Interviewer: What is the target?

Designer: It is MJ0206, an uncharacterized protein from Methanocaldococcus jannaschii. The site consists mostly of loops, and the binder is an antibody Fv. All structures and binding outcomes here are computed predictions, not measurements.

Interviewer: The target sequence is: MEFIIKAKGHKNVSATHKTTLEITKEDYLTPTGHCIIGIDADKSMTDFSEEFKEKLRNAKKIIVEIEVEGIKDTIIGEGHKDLILNHPTDMVIRKSNYICPRTLMINANKSAKDINREIVKKLKEGKELIFKIIV

The starting binder is: VH: EVQLVQSGAEVKKPGSSVKVSCKASGGTFRDYAISWVRQAPGQGLEWMGVIYPIVGTTDYAQKFQGRVTITADESTSTAYMELSSLRSEDTAVYYCARGDDEYPSIGFLYWGQGTLVTVSS VL: NFMLTQPHSVSESPGKTVTISCTRSSGNIGKSGGQWYQQRPGSAPTTVIYRYTDRPSGVPDRFSGSIDSSSNSASLTISGLKTEDEADYYCQSRGSGSGDEVFGGGTKLTVL

Predicted starting complex, target first:
């Protein structure tokens, strides 16, 4: 089962955060937004069906594929029964096991600092980001 | 633990300048936005501007453009707000505020104790 | 430029629930950040809600935040009201493209 979100890069994308990676529906990124790789997202977790939320909660493996102008990177993490999945604007991939309303998945193998730097370069130019969640 | 400690109260004459300090602890100083907000007696909160020490840039509210200067000194983990050409309507409590690691772009998560600046003739 | 409009005051009895509204005049509140601050008399503000719905560590779970995109508004809800909740409450949102921050006019909560 897949869910596709489109977002945009921004000149202030650094992708340097050591433990998280984020996309947001917000339309501005400050220089201190170290985890945010995409803004102006077209969907949030409030757009997940209840079926998709249950699949995420029960998933031993959640795959996120990010793509910018044909360059792809893959992030793998886990669901958890306590995932809330209701934040109106933000979703966060976490290397930790911390759960809050923004948490999409936990125990991820990559954070913002770990994604392909060629993707980051294109995101700094404002290019479109495709964020695909596969469970 | 995050703490923001501001300099003490000041009494100033119209036409002069004031410089308020804000010493921040907790985390790596340059990673966080530092914002300045004031509150005139009996009034609401008013944003003045922000500094992003990691890139060394500032943004100022249009109302204060040309009168406010926000700076930071990483070696002392201290931000400063200087307001020039003071008027009686600049009498207010001045607050600094900072984000945290989870929300470093939100400059208002932790607040300083406030600094009263009184401008009187 | 935009405005955030809050009721001037609200009151409610201990143990009850109150909701404080914050309506944004233009733009989209769902794209602009949404924080709530509590300020007791003579004290600095403290953050009780950030990112529309999230509570900082140490804030009781009887404080909750929400947004309603159709009315372009955010809400702070305080359940199980206590006398210590008597304070001024400010919402805050960010300007699109400029990074300017705007506060609502504040709401005085009285617990009777």

How do they meet?

Designer: Numbering is sequential along each chain, and I label binder residues heavy or light, so unlabelled ones are the target's. The heavy chain covers Thr30 and Pro31 and forms salt bridges with Arg94 and Arg102. The light chain rests on Pro88 and Thr89 and offers positive charges to Glu26, Asp40 and Asp90.

Interviewer: Following heavy Glu102Asp, how does binding compare with the start?

Designer: It is predicted to be comparable, so the start remains the running best. This CDR-H3 glutamate pairs with both Arg94 and Arg102. The shorter aspartate keeps only Arg102 and sits near the like charge of Glu22. New contacts, including heavy Asp101 with His17, may compensate.

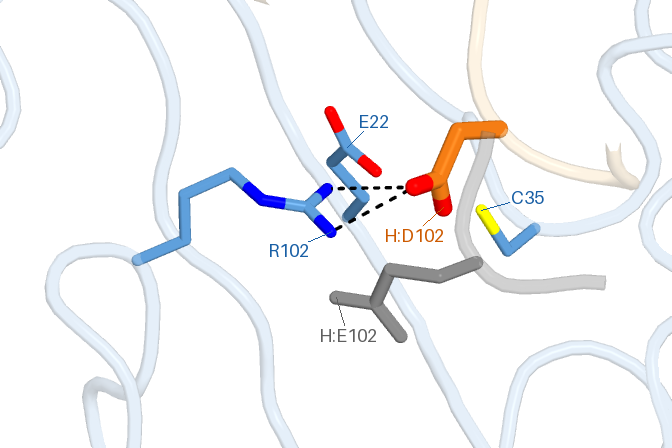
Heavy Glu102Asp is shown with target Glu22, Cys35 and Arg102, with the old side chain gray, the new one orange and target residues blue. These views use one predicted model apiece and draw its polar contacts as dashes; the text goes by what most predictions agree on, which may be fewer bonds.

Interviewer: Would it bind better or worse after heavy Tyr52Phe?

Designer: Neither, the prediction is similar, and the mutation is not kept. The CDR-H2 ring still lies against Thr30 and Pro31 and adds Thr32. The pose shifts, and heavy Glu102 loses both salt bridges, perhaps offset by new backbone hydrogen bonds with Thr32 and His34.

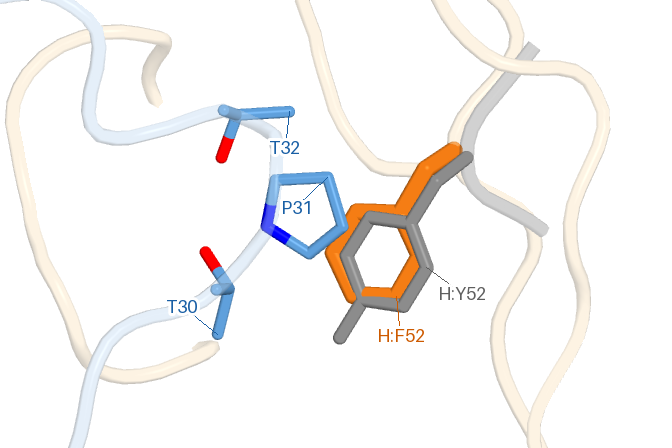
Heavy Tyr52Phe appears beside target Thr30, Pro31 and Thr32.

Interviewer: Should I expect heavy Asp101Pro/light Tyr52Phe to boost binding?

Designer: No, expect a decline, so both are dropped. The CDR-H3 proline meets Thr32, where the aspartate has no stable partner, but the CDR-L2 ring leaves Pro88 and Thr89. The binder shifts and loses the heavy Glu102 salt bridges. Either mutation could be responsible.

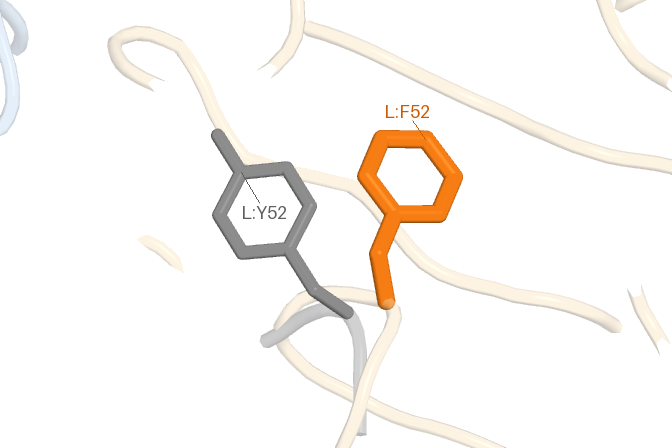
Light Tyr52Phe is shown with no target residue near enough to draw.

Interviewer: How does heavy Pro104Leu/light Arg51Tyr compare with the running best?

Designer: Predicted binding is far worse, and the variant is discarded. Beforehand, heavy Pro104 in CDR-H3 only grazes Thr32 and His34, while light Arg51 in CDR-L2 pairs with Glu26 and Asp90 and hydrogen-bonds to Thr24. Removing that positive charge is a plausible cause, but the mutations come together and the new complex cannot be placed reliably.

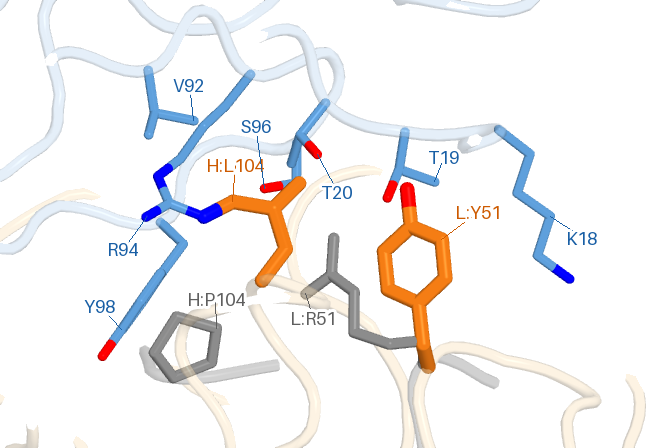
Heavy Pro104Leu/light Arg51Tyr is drawn with target residues including Lys18, Thr20, Arg94 and Tyr98.

Interviewer: Is binding better or worse after light Thr53Ile/light Ser96Arg?

Designer: Far better in the prediction, and this becomes the running best. In CDR-L2, threonine touches only Pro88, whereas isoleucine reaches Asn86, His87, Pro88 and Pro101. In CDR-L3, arginine gives up serine's hydrogen bond to Asp27. The larger nonpolar side chain probably helps by covering more surface, though no variant separates the two mutations.

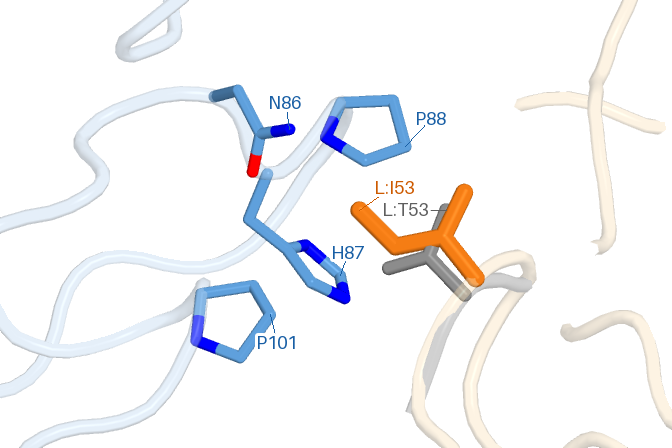
Light Thr53Ile is shown with target Asn86, His87, Pro88 and Pro101.

Interviewer: Should I expect a boost from heavy Glu102Phe?

Designer: No, expect a steep decline, so glutamate stays. Phenylalanine cannot form its salt bridges with Arg94 and Arg102, and no dependable pose emerges. Since aspartate is tolerated, lost charge, added bulk or both may be the problem.

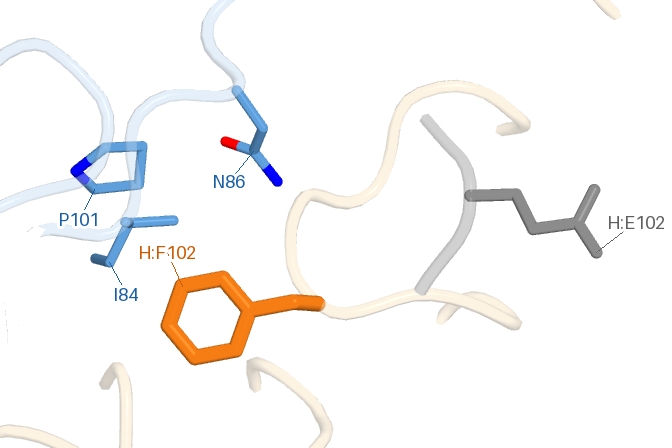
Heavy Glu102Phe appears with target Ile84, Asn86 and Pro101.

Interviewer: Following light Gly33Tyr, how does the binder compare?

Designer: It is predicted to bind worse, so glycine stays. This CDR-L1 glycine hydrogen-bonds to Glu26 through its backbone, while tyrosine merely brushes that residue. Heavy Pro104 also loses contacts with Thr24, Thr30 and Ile36. A bulky ring may prevent a close approach.

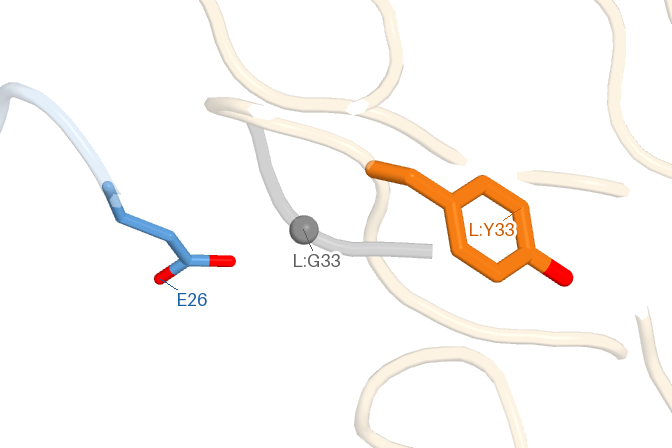
Light Gly33Tyr is shown beside target Glu26.

Interviewer: Would the antibody bind better or worse after light Gly30Glu?

Designer: Better, as modelled, and this variant becomes the running best. Glycine at this CDR-L1 position hardly reaches Thr89, whereas glutamate forms a salt bridge with Lys25. The gain likely comes from giving that lysine an oppositely charged partner.

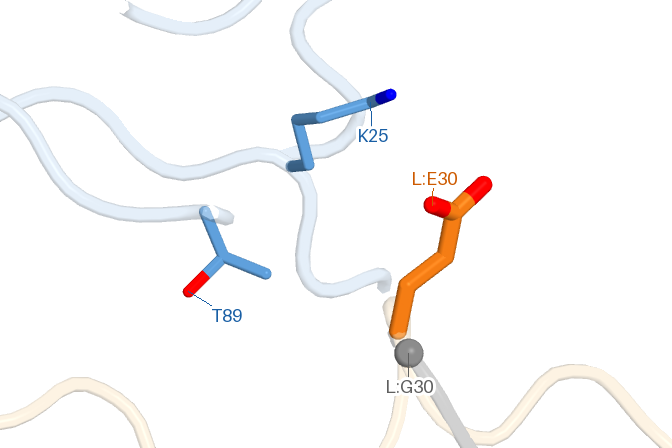
Light Gly30Glu is drawn with target Lys25 and Thr89.

Interviewer: Is heavy Ile106Ser likely to boost binding?

Designer: No, expect little change, and it is not kept. This CDR-H3 residue skims Thr30 as isoleucine and Glu26 as serine, so neither side chain seems to contribute much. Nearby, heavy Tyr103 gains contact with Thr24 and Glu26, while hydrogen bonds to His34 disappear.

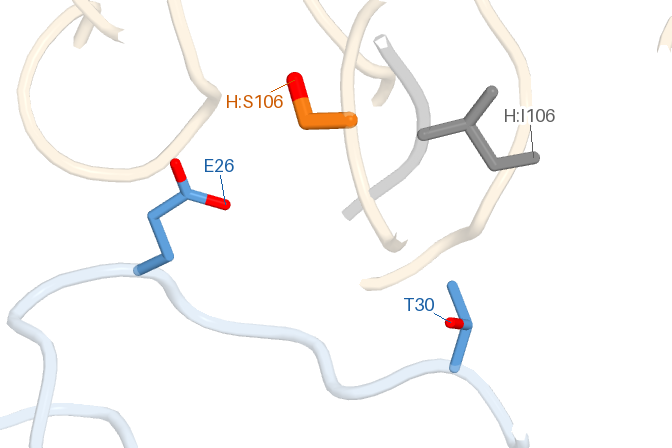
Heavy Ile106Ser appears with target Glu26 and Thr30.

Interviewer: How does light Ser98Asp compare with the running best?

Designer: Computed binding is comparable, so serine stays. It rests against Tyr28 from CDR-L3, while aspartate finds no lasting partner. That contact may be dispensable, or balanced by gains such as heavy Ile54 against His34.

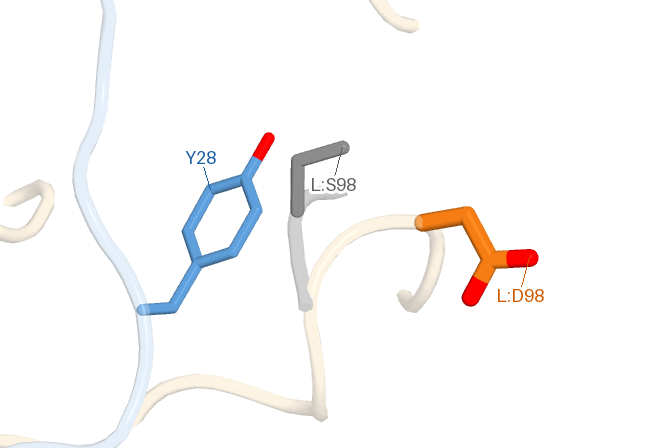
Light Ser98Asp is shown with target Tyr28.

Interviewer: Would it bind better or worse after light Tyr52His?

Designer: Better, by prediction, and the mutation is carried forward. Histidine preserves the packing against Pro88 and Thr89 but lacks tyrosine's hydrogen bond to Glu26. Elsewhere, light Arg94 settles against Glu26, and heavy Ile54 against His34. The smaller ring may give its neighbours room, but the contacts do not clearly explain the gain.

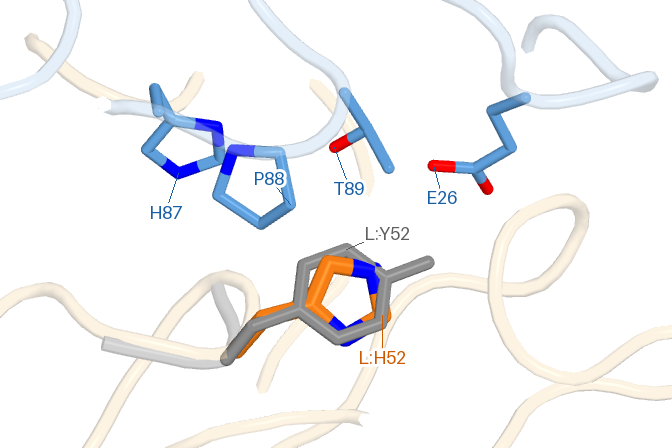
Light Tyr52His is drawn with target Glu26, His87, Pro88 and Thr89.

Interviewer: Should I expect heavy Tyr52Leu/light Asp54Asn to help?

Designer: No, a decline is predicted, and neither is kept. The pose moves, and leucine touches Thr32 and His34, abandoning the ring's contacts with Thr30 and Pro31. In CDR-L2, neutral asparagine gains a hydrogen bond to His87 but loses aspartate's salt bridge with Arg102. Either loss could matter.

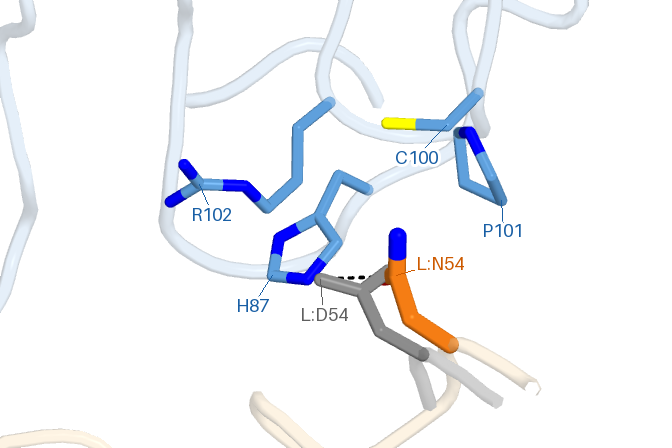
Light Asp54Asn appears with target His87, Cys100, Pro101 and Arg102.

Interviewer: How does heavy Tyr52Phe compare when made on the current running best?

Designer: Here it is predicted to bind worse, so tyrosine stays. Both rings cover Thr30, Pro31 and Thr32, so local contacts do not explain it. Elsewhere, heavy Asp31 loses its backbone hydrogen bond to His34, and light Arg94 its salt bridge with Glu26. The same mutation is neutral on the starting design, suggesting that its effect depends on the rest of the interface.

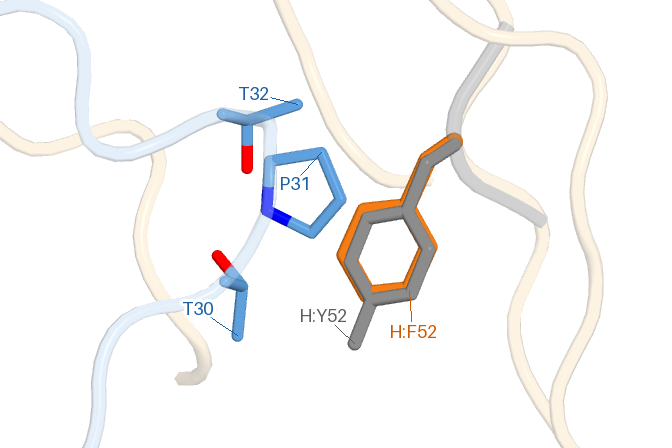
Heavy Tyr52Phe is shown against target Thr30, Pro31 and Thr32.

Interviewer: Is binding better or worse after heavy Asp31Thr/heavy Tyr52Ile?

Designer: Far worse in the prediction, so both are dropped. In CDR-H1, threonine loses aspartate's packing and backbone hydrogen bond with His34. Isoleucine only grazes the Thr30 to Thr32 stretch that tyrosine covers. Two holds on one target loop weaken together, which may explain the size of the drop, though their shares are unknown.

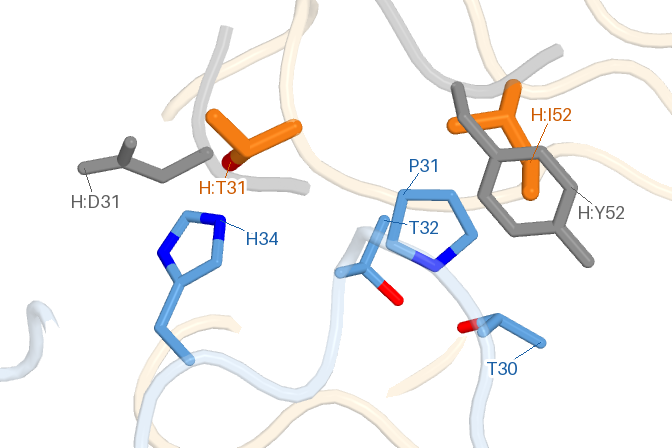
Heavy Asp31Thr/heavy Tyr52Ile is drawn with target Thr30, Pro31, Thr32 and His34.

Interviewer: Which design is best overall?

Designer: The one carrying light Gly30Glu/Tyr52His/Thr53Ile/Ser96Arg, with the heavy chain unchanged. It is predicted to bind far better than the start, with a confidently modelled interface.

Its sequence is: VH: EVQLVQSGAEVKKPGSSVKVSCKASGGTFRDYAISWVRQAPGQGLEWMGVIYPIVGTTDYAQKFQGRVTITADESTSTAYMELSSLRSEDTAVYYCARGDDEYPSIGFLYWGQGTLVTVSS VL: NFMLTQPHSVSESPGKTVTISCTRSSGNIEKSGGQWYQQRPGSAPTTVIYRHIDRPSGVPDRFSGSIDSSSNSASLTISGLKTEDEADYYCQSRGRGSGDEVFGGGTKLTVL

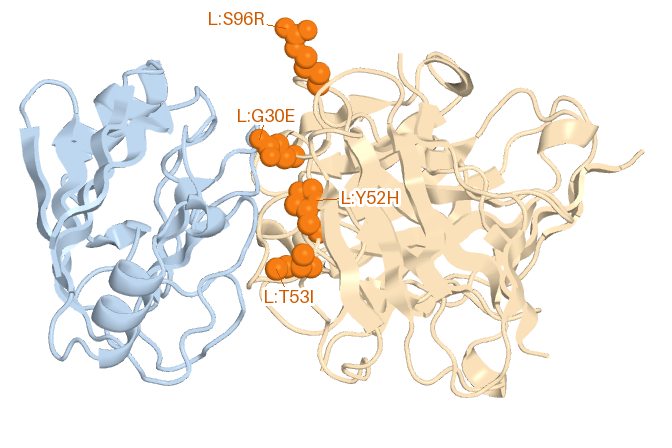
The final complex is shown with the target pale blue, the binder pale orange and side chains that differ from the start as orange spheres.

Interviewer: What does this target want from a binder?

Designer: The predictions favor packing on two proline-containing loops, supported by matched charges. Around Pro88, they favor nonpolar light Ile53, although its gain comes jointly with light Arg96, and the compact ring of light His52. Around Pro31, they favor aromatic heavy Tyr52, which no tested replacement improves, with heavy Asp31 beside His34.

For charge, they favor acidic light Glu30 facing Lys25, and retain acids at heavy 102 and light 54 for the target's Arg94 and Arg102. Basic light Arg51, light Arg94 and light Lys31 meet the target's Glu26, Asp90 and Asp40. Heavy 106 and light 98 tolerate the mutations tried.

They disfavor bulky rings at light 33 and heavy 102. Paired mutations also suggest caution about removing the charge of light Arg51 or light Asp54, or replacing heavy Tyr52 with an aliphatic side chain.